User: The target is a ribonuclease HI family protein from Bacteria candidate phyla.

Target sequence: MQKLLINIDGASQGNPGEASIGIVITDGEGRIIEEVSQRIERTTNNIAEYKALIEAAKLAVDYSPQRVIFFTDSQLLANQINGLYRVRKPHLEKLHREAELLLRKLPEWQIRFVEREANYKAHRLAHRALLESATPAEAESLPDRIRQKVSELGAEDQHRVLEFVNRLLEDQKLN

Starting minibinder: PVFTEDDRAELSKLLENLDILLEQHVDFIANGGSPRNIALVAADIAWIRRSIAKIIELRRLKAEEERRQQ

The predicted pose of the binder on its target:
Amino acid sequence: MQKLLINIDGASQGNPGEASIGIVITDGEGRIIEEVSQRIERTTNNIAEYKALIEAAKLAVDYSPQRVIFFTDSQLLANQINGLYRVRKPHLEKLHREAELLLRKLPEWQIRFVEREANYKAHRLAHRALLESATPAEAESLPDRIRQKVSELGAEDQHRVLEFVNRLLEDQKLN
Amino acid sequence: PVFTEDDRAELSKLLENLDILLEQHVDFIANGGSPRNIALVAADIAWIRRSIAKIIELRRLKAEEERRQQ
């Protein structure tokens, strides 16, 4: 493996909030070879961004590439990892050191800021993981999760779901 | 304007970063940051402010379009 292009995104729905990571690994020919969409523990956005980089770096090491370019839509993350900004918050400082140790295992690496629109696939993967965990096991029942997903459908599809549920209820009466 | 859940998550991210960058900006000014680093932080802050404004304007325009279609 000669070159990896890795898009990362960490997402959180608050400070702290439900959180996730999204990672897209592309080879030097432009083929997507791995995608990660994963819920993480409740946290802040910047912790999630660092955890996305740390996980991406772990994956990159396993590919034994000659060069890796990481893309993030966080100017703060990119500038902290590139040594332009100080990392003052103790919990970010720990993650920064962990990231540096992993990146040091790569023969050559860079991290670059890109705008959100150019990072859309990683952003979508992180967002998808959050949607699936919008109803944590301790928070919402299966009926409530079904209701939430149905509310995301258009009216025509909602009607089709209702028809299906009515069929199931009629079948239950016959048994 | 009505913000989507994706908009709210992005705004939360931008605001969290703005807070950290404002602290970084003050620290560079007060504690001998280079002129280049002070300018870099100021540019990043400006970019975040524009990004927030863009989200707000997009939702305002979308809301107007939806009202015209009713």

Expert: Every binding outcome here is computed from predicted structures, with nothing measured.

User: What happens with Leu21 to Val, Glu23 to Trp and Phe28 to Tyr in the binder's first helix?

Expert: This mutant is predicted to bind worse. On the target, Val21 still touches Tyr85, Trp23 trades a Lys89 salt bridge for packing on Arg88, and Tyr28 leaves Tyr85 and Arg86 for Leu84. The binder shifts, and no single mutation can be blamed.

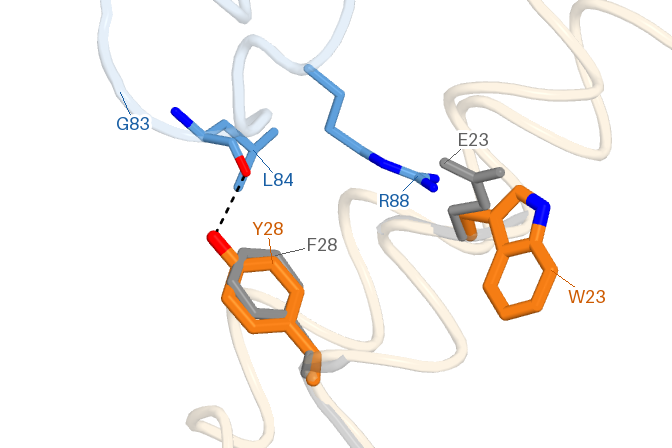
Phe28 to Tyr and Glu23 to Trp near target Leu84 and Arg88, with old side chains gray, new ones orange and target residues blue. Each close-up shows one of several predicted models, with close polar atoms joined by dashes; only those that persist from model to model count as bonds in the text.

User: And Lys13 to Asn in helix one, with Asp44 to Leu and Trp47 to Glu in helix two?

Expert: Predicted binding is worse. Asn13 lacks lysine's salt bridges to target Asp9, Glu49 and Asp73, Leu44 loses hydrogen bonds to target Asn79 and Tyr85, and Glu47 gives up tryptophan's packing against target Gln75, Phe113 and Glu115.

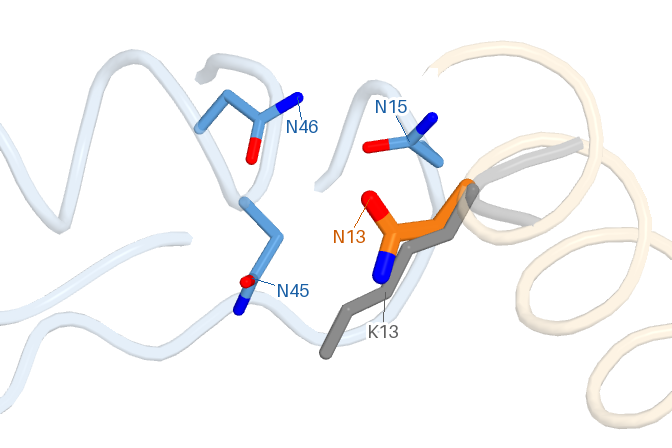
Lys13 to Asn beside target Asn15, Asn45 and Asn46.

User: What about Ala9 to Arg, Glu10 to Arg and Glu16 to Arg, all in helix one?

Expert: The mutant is predicted to bind far worse, with no reliable placement. Glu10 had paired with target Arg116, which arginine may repel, and Glu16 had hydrogen-bonded to target Asn45 and Asn46.

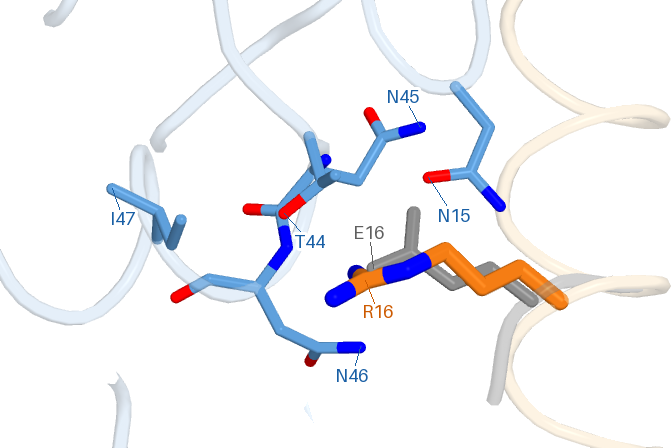
Glu16 to Arg near target Thr44, Asn45 and Asn46.

User: Phe28 to Met alone?

Expert: It is predicted to bind worse. Phenylalanine lies against target Tyr85 and Arg86, whereas methionine only grazes target Leu84, suggesting that a flat ring fits better than a flexible chain.

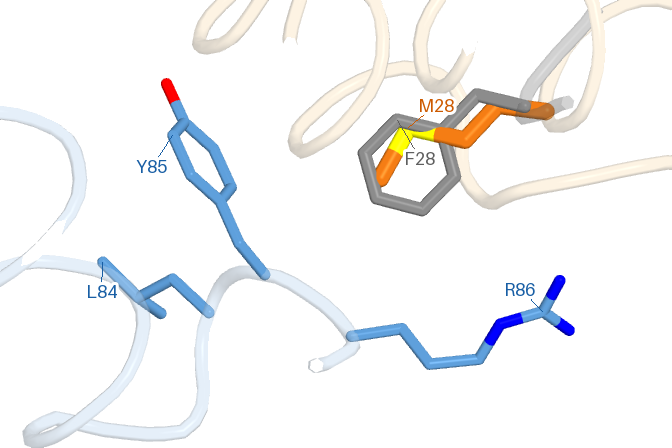
Phe28 to Met beside target Leu84, Tyr85 and Arg86.

User: How does Val41 to Trp in helix two fare?

Expert: Modelled binding is far worse, and the binder's position becomes uncertain. Valine rests against target Tyr85, where there is probably no room for tryptophan.

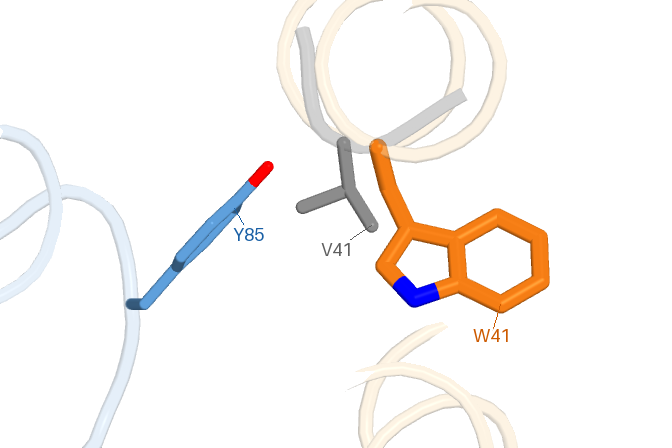
Val41 to Trp beside target Tyr85.

User: What about Ile20 to Thr in helix one, with Val41 to His and Asp44 to Gln?

Expert: These are predicted to bind far worse, without a dependable complex. On the target, Ile20 had covered Leu76, Val41 had touched Tyr85, and Asp44 had hydrogen-bonded to Asn79 and Tyr85. Polar replacements for the two hydrophobic residues may suit this patch poorly.

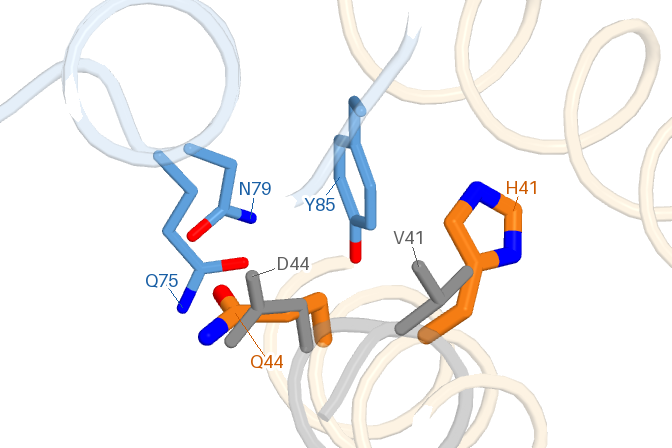
Asp44 to Gln and Val41 to His near target Gln75, Asn79 and Tyr85.

User: And Phe28 to Arg?

Expert: The prediction is worse binding, so the starting sequence remains the best design so far. The new contacts are uncertain, but replacing the ring beside target Arg86 with a positive charge could cost packing and add repulsion.

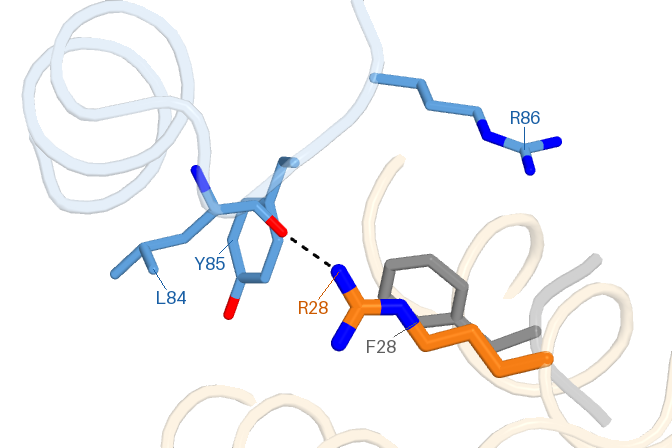
Phe28 to Arg near target Leu84, Tyr85 and Arg86.

User: What do Glu10 to Trp, Phe28 to Tyr and Trp47 to Tyr do?

Expert: This mutant is predicted to bind better and becomes the best design so far. Trp10 loses the salt bridge but lies against target Asp73 and Arg116. Both tyrosines preserve the earlier ring packing and add hydrogen bonds, Tyr28 to the target's Leu84 backbone and Tyr47 to its Glu115. The credit cannot be divided among the three.

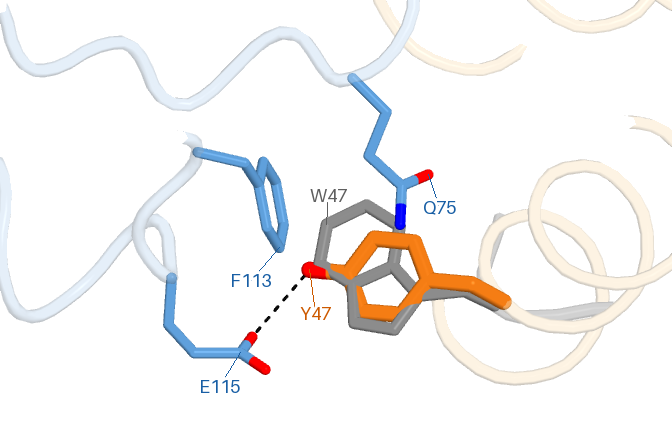
Trp47 to Tyr beside target Gln75, Phe113 and Glu115.

User: Glu5 to Ala, early in helix one?

Expert: Predicted binding is essentially unchanged, and Glu5 stays. Neither side chain touches the target consistently in this comparison, which may explain the tolerance.

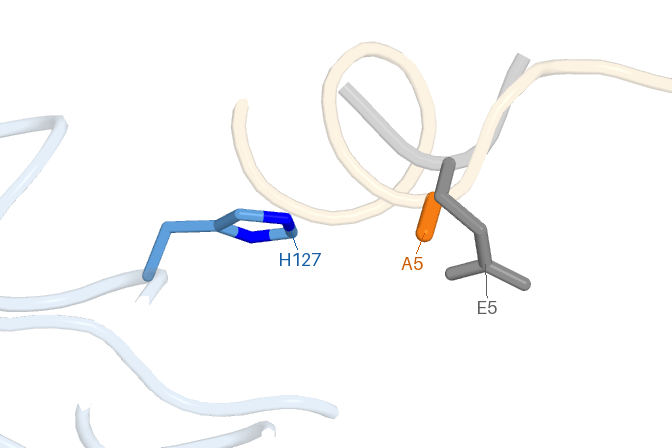
Glu5 to Ala near target His127.

User: How about Leu21 to Asp?

Expert: It is predicted to bind far worse and cannot be placed reliably. Leucine sits against target Leu76 and Tyr85, where burying a negative charge is probably costly.

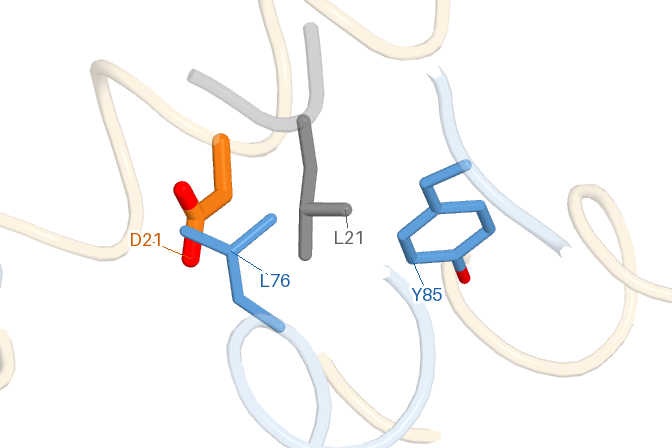
Leu21 to Asp beside target Leu76 and Tyr85.

User: And Ala9 to Leu?

Expert: Better binding is predicted, making this the best design so far. Alanine had no lasting contact, while leucine reaches target Gln13, His127 and Leu130, apparently extending the packed surface. Binder Lys13 also regains a salt bridge to target Asp73 that was lost when the aromatic mutations came in.

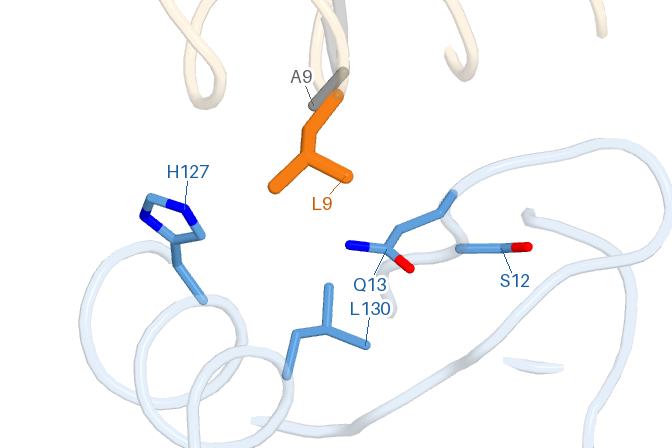
Ala9 to Leu near target Gln13, His127 and Leu130.

User: What about Asp7 to Ala, Lys13 to Glu and Ile20 to Val in helix one?

Expert: The combination is predicted to bind far worse, with no trustworthy arrangement. Asp7 had only brushed target Arg116, and Ile20 had touched target Leu76. Glu13 would face the three target acids that lysine paired with, so repulsion is plausible, though that mutation is not isolated.

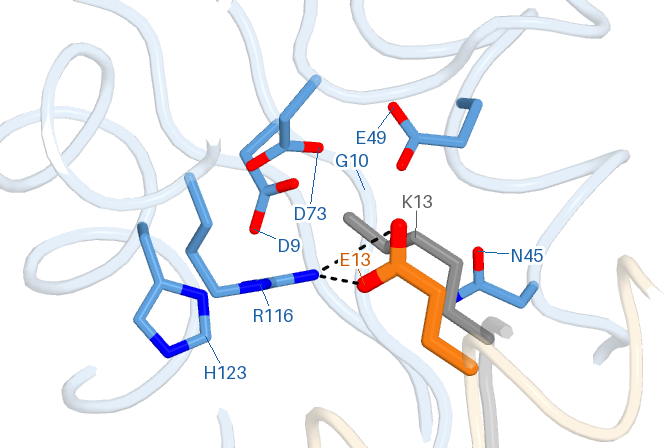
Lys13 to Glu among target Asp9, Glu49 and Asp73.

User: Gln24 to Met, also in helix one?

Expert: This is predicted to bind better and is carried forward. Glutamine by now only skims target Tyr85 and Arg86, whereas methionine settles against Tyr85. Its nonpolar chain probably suits the ring better than an amide does.

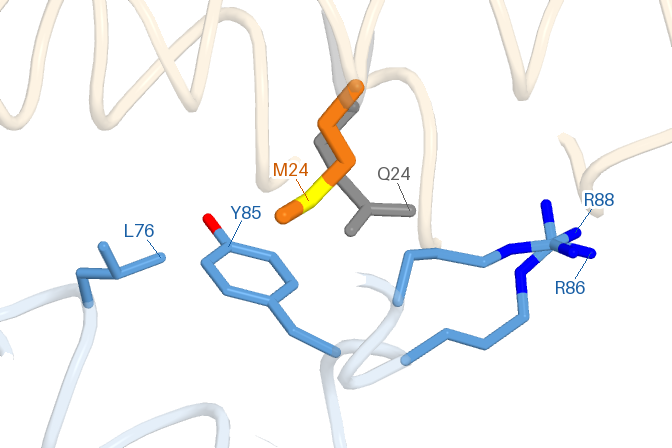
Gln24 to Met near target Leu76, Tyr85 and Arg86.

User: What happens with Trp10 to Phe, Glu16 to Asn and Ile20 to Lys?

Expert: Computed binding is far worse, and the new contacts are unresolved. On the target, Trp10 had covered Asp73 and Arg116, Glu16 had bonded to Asn45 and Asn46, and Ile20 had met Leu76. Shortening the first two or charging the third could each hurt.

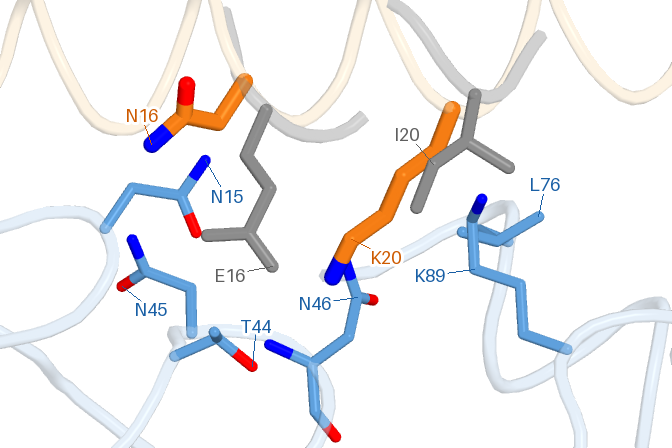
Glu16 to Asn and Ile20 to Lys near target Asn45, Asn46 and Leu76.

User: And Leu40 to Ser in helix two?

Expert: The mutant is predicted to bind worse. Serine keeps contact with target Tyr85 and adds a hydrogen bond to it, but loses leucine's packing against target Leu84. The polar gain apparently does not cover that loss.

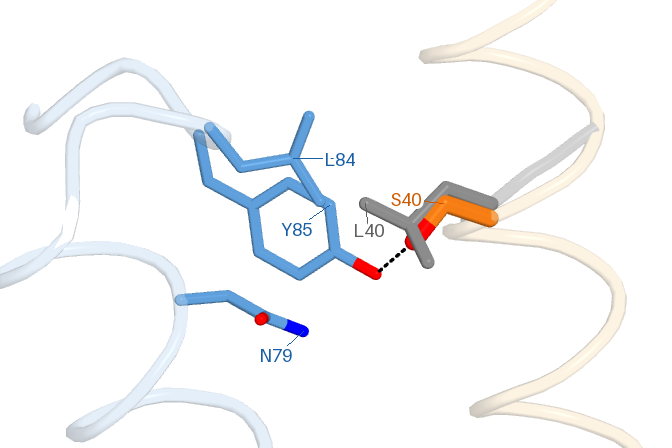
Leu40 to Ser beside target Asn79, Leu84 and Tyr85.

User: How about Glu16 to Asn, Ile20 to Val and Tyr28 to Asp?

Expert: Far worse binding is predicted. Val20 still touches target Leu76, but Asn16 loses the hydrogen bonds to target Asn45 and Asn46. Tyr28 had been packing against target Arg86 and bonding to its backbone, while Asp28 merely grazes target Arg88.

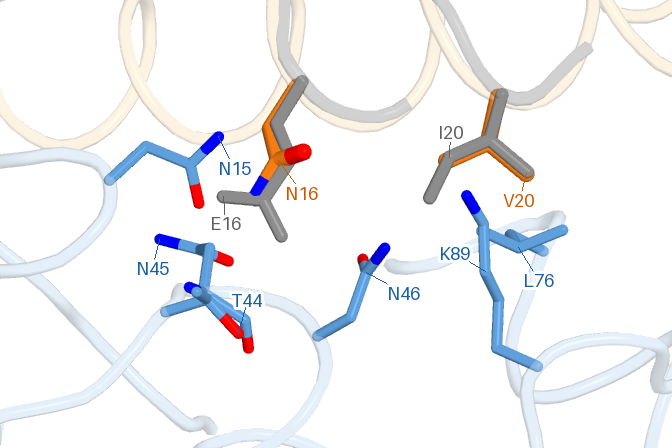
Glu16 to Asn and Ile20 to Val near target Asn45, Asn46 and Leu76.

User: Which design is best overall?

Expert: It combines Ala9 to Leu, Glu10 to Trp, Gln24 to Met, Phe28 to Tyr and Trp47 to Tyr, and is predicted to bind far better than the start.

Final sequence: PVFTEDDRLWLSKLLENLDILLEMHVDYIANGGSPRNIALVAADIAYIRRSIAKIIELRRLKAEEERRQQ

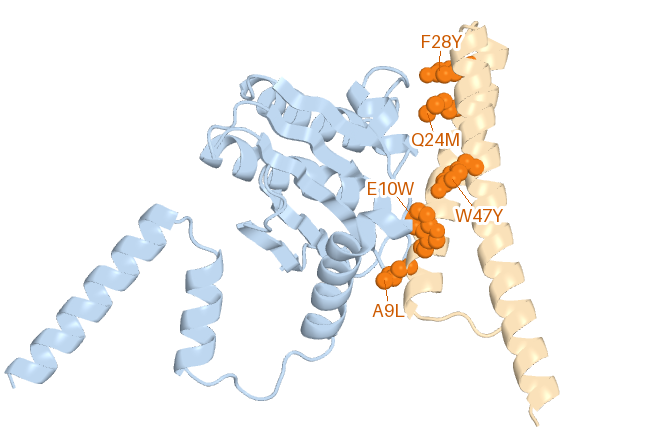
The final complex, with the target pale blue, the binder pale orange and mutated side chains as orange spheres.

User: What does this target want from a binder?

Expert: The predictions favor hydrophobic cover over target Leu76, Leu84 and Tyr85, supplied by binder Ile20, Leu21, Met24, Leu40 and a compact Val41, with Leu9 reaching toward target His127 and Leu130. They also favor an aromatic ring at binder position 28. Trp10 and Tyr47 supply further packing, though they were only tried in combinations.

The favored designs keep binder Lys13 against the target's acidic cluster, Glu16 bonded to its Asn45 and Asn46, and Asp44 bonded to its Asn79 and Tyr85. Binder Glu23 and Asp27 pair with the target's basic loop of Arg86, Arg88 and Lys89.

In the binder, the predictions argue against great bulk at 41, a negative charge at 21, a small polar residue at 40 and losing the ring at 28. Less directly, they also disfavor reversing the charge at 13 or 16.